# Minibinder variants against N-alpha-acetyltransferase 40

Our target is isoform 3 of N-alpha-acetyltransferase 40, from Eumetazoa.

Target sequence: MPFVPKWTLPTGLNVSIECKRVSGLEPATVDWAFDLTKTNMQTMYEQSEWGWKDREKREEMTDDRAWYLIAWENSSVPVAFSHFRFDVECGDEVLYCYEVQLESKVRRKGLGKFLIQILQLMANSTQMKKVMLTVFKHNHGAYQFFREALQFEIDDSSPSMSGCCGEDCSYEILSRRTKFGDSHHSHAGGHCGGCCH

Starting binder: EELSEEELDELFEELVEAAAEYFEENGIEDRSLQVLRIVRPKMEEIIPPKEFVRAFYRVFEAIVEENGLSISYEEFLDYVRSKGVDVPDQ

Predicted structure:
Amino acid sequence: MPFVPKWTLPTGLNVSIECKRVSGLEPATVDWAFDLTKTNMQTMYEQSEWGWKDREKREEMTDDRAWYLIAWENSSVPVAFSHFRFDVECGDEVLYCYEVQLESKVRRKGLGKFLIQILQLMANSTQMKKVMLTVFKHNHGAYQFFREALQFEIDDSSPSMSGCCGEDCSYEILSRRTKFGDSHHSHAGGHCGGCCH
Amino acid sequence: EELSEEELDELFEELVEAAAEYFEENGIEDRSLQVLRIVRPKMEEIIPPKEFVRAFYRVFEAIVEENGLSISYEEFLDYVRSKGVDVPDQ
Repeated sequence: MPFVPKWTLPTGLNVSIECKRVSGLEPATVDWAFDLTKTNMQTMYEQSEWGWKDREKREEMTDDRAWYLIAWENSSVPVAFSHFRFDVECGDEVLYCYEVQLESKVRRKGLGKFLIQILQLMANSTQMKKVMLTVFKHNHGAYQFFREALQFEIDDSSPSMSGCCGEDCSYEILSRRTKFGDSHHSHAGGHCGGCCH
Repeated sequence: EELSEEELDELFEELVEAAAEYFEENGIEDRSLQVLRIVRPKMEEIIPPKEFVRAFYRVFEAIVEENGLSISYEEFLDYVRSKGVDVPDQ
């Protein structure tokens, strides 16, 4: 029997996780991921200089470069996902986590941490220099989660570090290095040429 | 030199079974095996069998290192061969 590996939450909830390119996702799964992101994040975006833009977010989530982790309840109902890509940021090969979103019923059960741990292992195994992500400063829960629970650091390319947008930007760029990103010289490499854009 | 989908499935399952024995012997949590299965689609982008085994090793090595251990590619190959897996010499 070809089954996706299962992960049972402490409450007995069975969660299976799969990894696919966006081209391998059913349209309904993509729609669910977009709707979940909008439900969870629209207000956060509206409180930022970016605003919420349906078309732009959907185009981002369906870009051919997108990879997805999808967590399925009982192998049938999607309950969490991560959108990530392998990319180059300021001259470094990185794993960029664009989204991690959970349905409310599966929050605070370790699933979010597990999804990010999978990304960290994947980044290490593919010799990426770091896992990177963007978090809104006013999203205090997410900020604490990455900084404190997962020990992400403020990336050198973050507006607060590079001085491009400084204290006026609503977001931070956070990262966690792999063993391939331990060089201090990699920090000095080409900072965001397109910052504030 | 390219494996059929069925041959790739068989090789992968044999490698996972050997990894399961290694993790048990070294006290590595069983959910670490799930990571090998989760990241398999990325490994399938690698066509030659030699490169597939090396890609598996890199995921395996990353898990082993997260648990405070280390294993070289040559040691990995020797280990999986000792469990009956037919893998290339290099």

Every structure here is predicted, and every binding outcome is computed from those structures rather than measured.

## The contact faces of helices 2 and 3

We begin with I38V/A62P, a predicted loss against the starting design, our incumbent. Binder Ile38, in helix 2, rests against target Ile17 and Ile118, while Ala62, in helix 3, meets target Asn124 and Ser125. The variant has no reliable placement on the target, so its contacts are unknown. Valine offers less nonpolar surface and proline tends to disrupt helices, so either could be responsible.

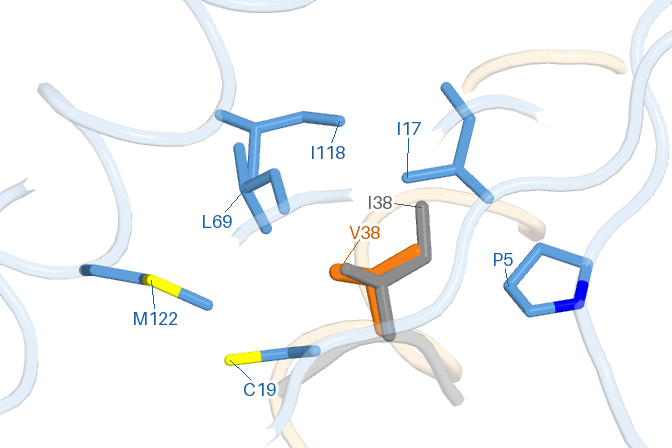
I38V is shown with the old side chain in gray, the new one in orange, and target residues, including Ile17 and Ile118, in blue. These views use one predicted model apiece and draw its polar contacts as dashes; the text goes by what most predictions agree on, which may be fewer bonds.

Next comes E66D, which gives a predicted loss. Binder Glu66 lies against target Leu121, and with aspartate the binding pose becomes uncertain. Since the charge is unchanged, we might suspect aspartate's shorter reach or its lower preference for helices.

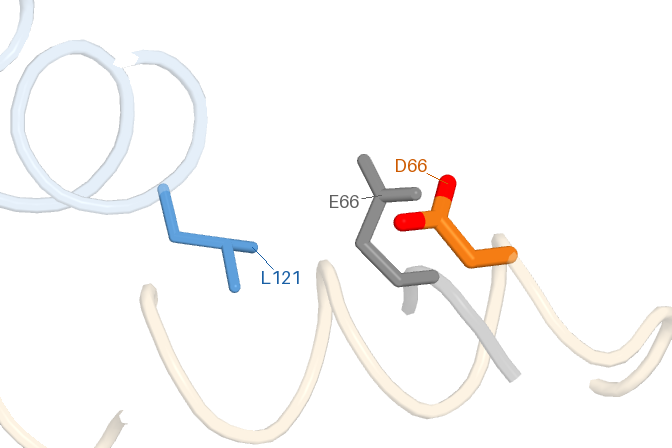
E66D is shown beside target Leu121.

For V39Y/R58S, the prediction is a loss. Binder Val39 touches target Met122, and binder Arg58 lies along target Ser125 and Gln127. Tyrosine may crowd the first site, or serine may fall short of the second, but the modelled complex is too uncertain to tell us.

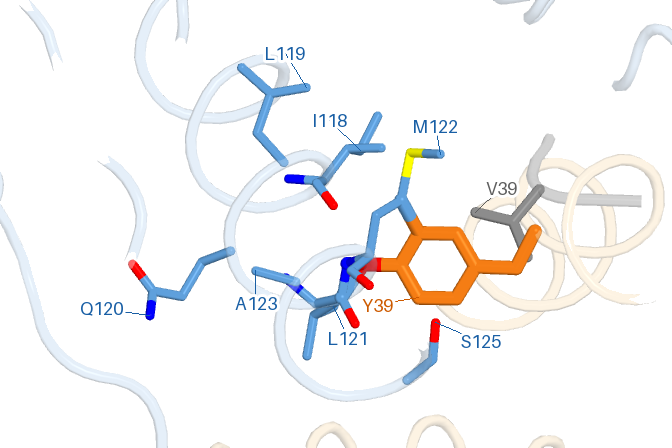
V39Y appears with target Ile118, Leu121, Met122 and Ser125.

Now take P41H/R58E, also a predicted loss. In the incumbent, Pro41 only grazes target Cys19 and Trp67. Histidine adds bulk there, while glutamate reverses the binder's charge beside target Ser125 and Gln127. No dependable pose emerges, and we cannot separate the two effects.

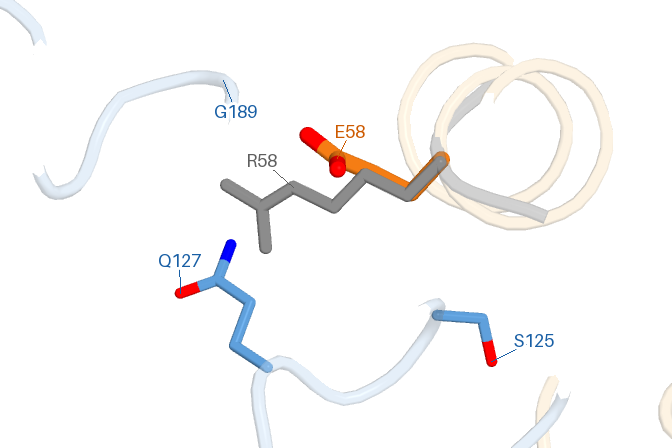
R58E is drawn with target Ser125 and Gln127.

E65S/E66V brings a predicted loss. Binder Glu65 forms a salt bridge with target Lys179, and its neighbour Glu66 leans on target Leu121. The new contacts are unresolved, but serine cannot supply that charge pairing, and valine is shorter than glutamate and less suited to a helix. Either may contribute.

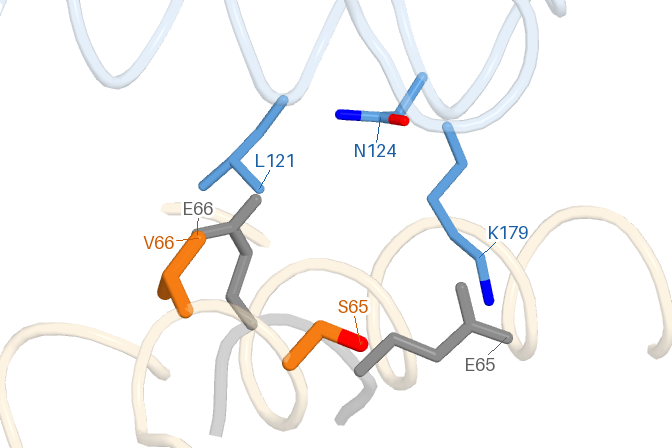
E65S/E66V is shown with target Leu121, Asn124 and Lys179.

Back on helix 2, V35M/I38W comes out as a predicted loss. Binder Val35 contacts target Leu121, near where binder Ile38 meets target Ile17 and Ile118. Both replacements are hydrophobic, yet the variant cannot be placed with confidence. Their added bulk, particularly tryptophan's, may be hard to accommodate.

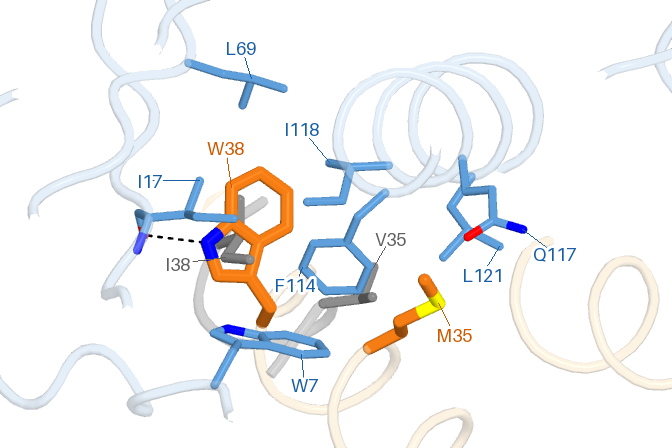
V35M/I38W appears among target Ile17, Phe114, Ile118 and Leu121.

What about R58Q alone? It is a predicted loss, and we cannot say whether the contacts with target Ser125 and Gln127 survive. This time position 58 is isolated. Together with the serine and glutamate variants, it suggests that arginine's length, its positive charge or both suit this site.

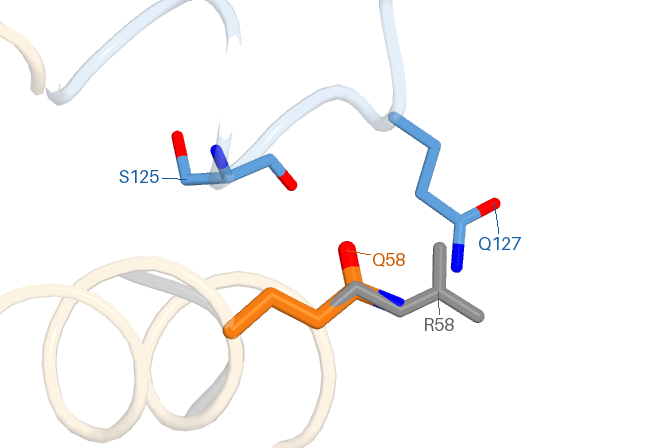
R58Q, laid onto the earlier design's pose, is shown with target Ser125 and Gln127.

With P41W we get a predicted loss and no trustworthy pose. Binder Pro41 makes only glancing contact with target Cys19 and Trp67, but light contact need not mean spare room. Tryptophan, like histidine earlier, may be too large, or the proline may help shape helix 2.

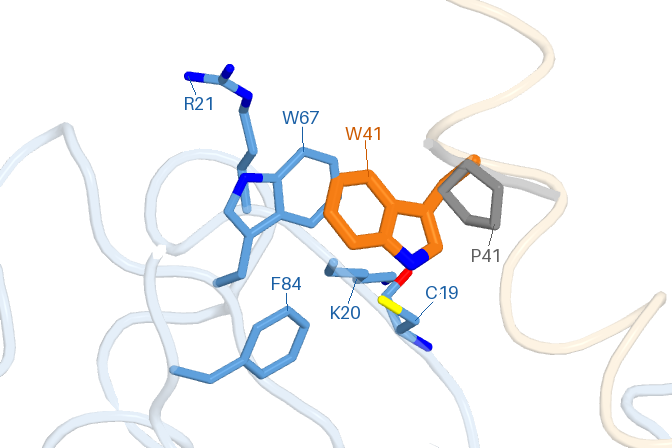
P41W, overlaid on the earlier design's pose, is shown with target Cys19, Arg21, Trp67 and Phe84.

On helix 3, I63W produces a predicted loss. Binder Ile63 makes a nonpolar contact with target Leu121, whereas the tryptophan variant has no well-defined docking. Perhaps the broad, rigid ring cannot fit where isoleucine does.

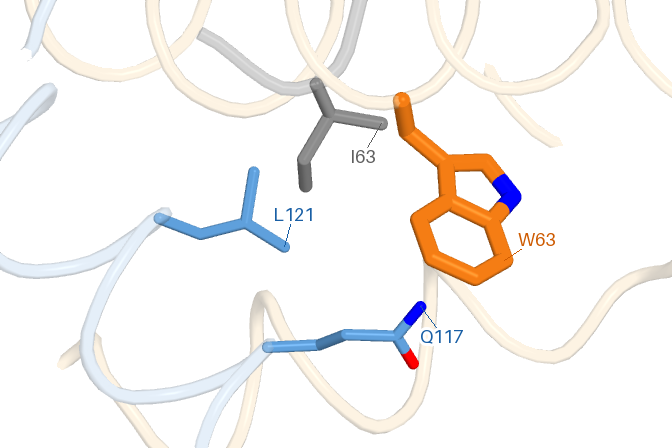
I63W is drawn beside target Gln117 and Leu121.

## Helix 2 and the target's N-terminal segment

Our next mutation is R37I, a predicted loss, so the starting design is still the incumbent. Binder Arg37 just brushes target Pro5, and the isoleucine variant's placement is unreliable. So faint a contact does little to explain the result.

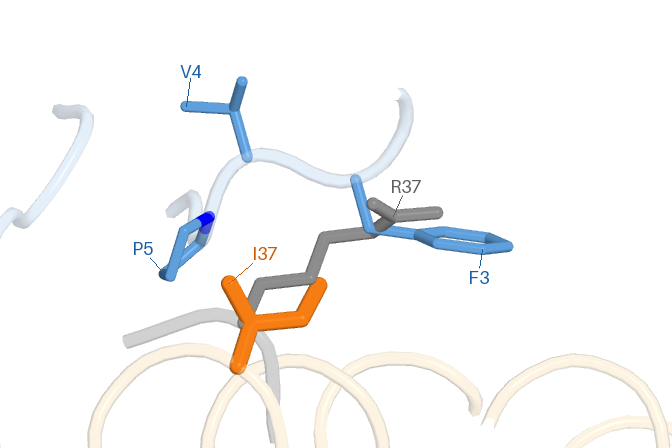
R37I appears with target Phe3, Val4 and Pro5.

Then we have Q34M/R37Y, a predicted gain, and both mutations carry forward in a new incumbent. Binder Gln34 touches target Pro5 and hydrogen-bonds to the backbone of target Lys6. Methionine gives up that bond but nestles against target Pro5, Lys6, Trp7, Ile17 and Phe114. Binder Tyr37 lies against target Phe3 and Pro5, and the unchanged binder Arg31 now reaches target Phe114.

A flexible nonpolar chain and an aromatic ring plausibly suit this largely hydrophobic patch, and the ring may cover surface that isoleucine could not. Because the mutations arrive together, neither gets sole credit.

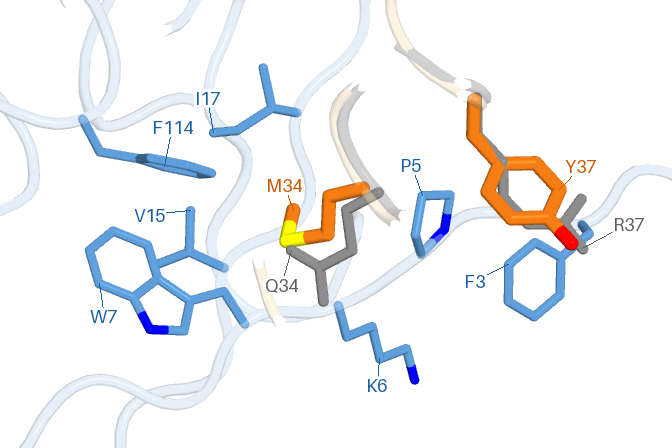
Q34M/R37Y is shown with target Phe3, Pro5, Lys6, Trp7, Ile17 and Phe114.

## Helix 2 along the target's strands

On that background, I38F gives a large predicted loss. Binder Ile38 sits against target Ile17 and Ile118, but with phenylalanine no convincing complex is modelled. The valine and tryptophan variants also lose, though each carries a second mutation. We can infer that this site is sensitive to size and shape, beyond simple hydrophobicity.

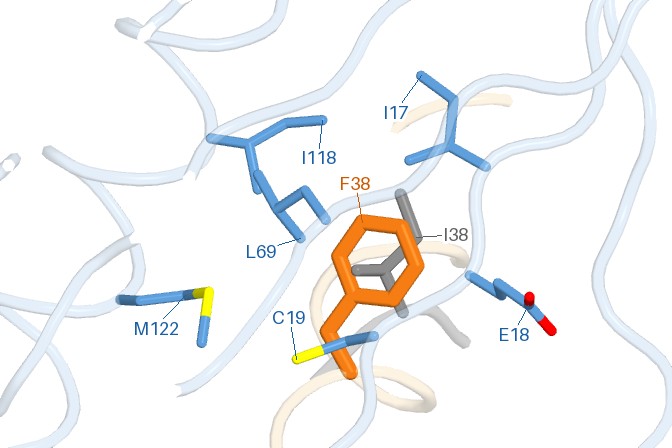
I38F appears among target Ile17, Cys19, Leu69, Ile118 and Met122.

One helical turn along, K42V gives a large predicted gain and joins the incumbent. Just before this mutation, binder Lys42 rests only on target Thr126. Valine instead settles against target Trp67, Phe84, Phe86 and Met122. Burying a charge among such nonpolar groups is costly, which probably explains why a compact hydrophobic residue does better.

The change also spreads. Binder Val35 picks up target Phe114, binder Met43 meets target Ser125, and binder Ile46 reaches target Phe86. Meanwhile, binder Glu66 leaves target Leu121, so that contact appears dispensable here.

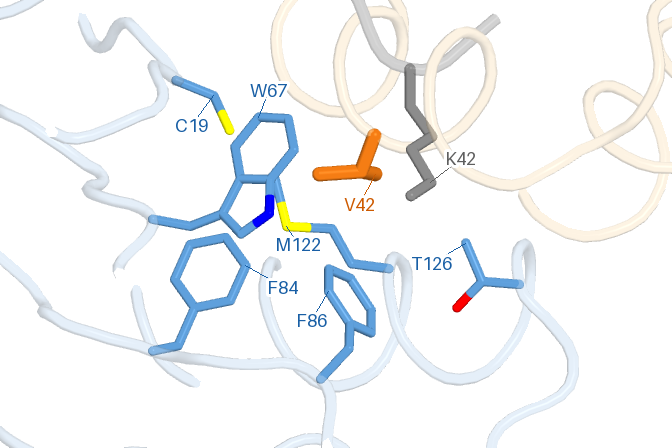
K42V is drawn with target Trp67, Phe84, Phe86, Met122 and Thr126.

## Around target Ser125 and Lys179

Turning to V59Q, we find a predicted loss. Binder Val59 sits snugly against target Ser125, while glutamine only skims target Leu121, Asn124 and Ser125. Binder Glu45 gains packing against target Arg21, but binder Met43 and Ile46 lose their contacts with target Ser125 and Thr126, respectively. The longer, polar side chain may be loosening the neighbouring fit.

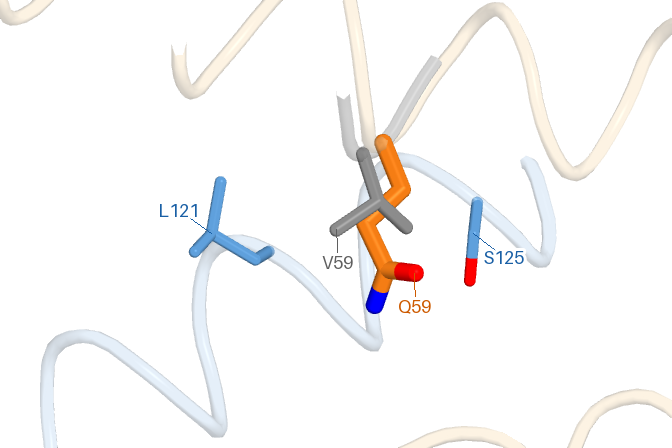
V59Q is shown beside target Leu121 and Ser125.

M43L/E61D is essentially a predicted tie, and the incumbent stays. Leucine at binder position 43 touches target Ser125 more lightly than methionine does, while aspartate keeps glutamate's salt bridge to target Lys179. Elsewhere, binder Pro41 closes on target Cys19, and binder Arg58 lets go of target Asn124. With the charge pair preserved, these small shifts may balance out.

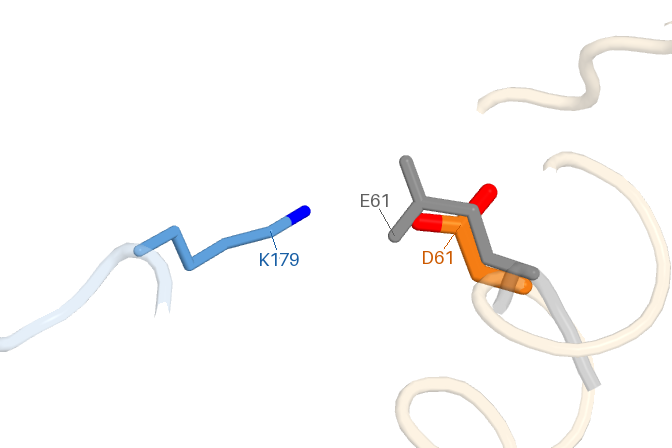
E61D appears with target Lys179.

## The interface as a whole

The best design overall carries Q34M/R37Y/K42V. It represents a large predicted gain over the start, and its interface is modelled with confidence.

Final binder: EELSEEELDELFEELVEAAAEYFEENGIEDRSLMVLYIVRPVMEEIIPPKEFVRAFYRVFEAIVEENGLSISYEEFLDYVRSKGVDVPDQ

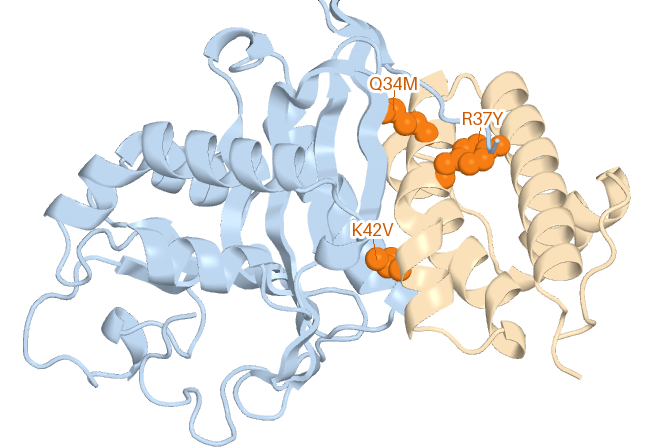
The whole final complex shows the target in pale blue, the binder in pale orange, and the Q34M/R37Y/K42V side chains as orange spheres.

So what does this target want? The predictions favor a closely fitted hydrophobic face on binder helix 2. Flexible Met34 and aromatic Tyr37, as a pair, cover the patch around target Pro5. Binder Ile38 fits against target Ile17 and Ile118, and a small nonpolar valine at position 42 meets the target's aromatic cluster. Binder Val35, Val39 and Ile46 extend that face, while Glu45 pairs with target Arg21.

On binder helix 3, they favor arginine at 58 and compact valine at 59 beside target Ser125, with acidic residues at 61 and 65 facing target Lys179. They argue against lysine at binder position 42, glutamine at 58 or 59, and bulky aromatic rings at 38, 41 or 63. Added hydrophobic surface is expected to help binding only where its shape fits.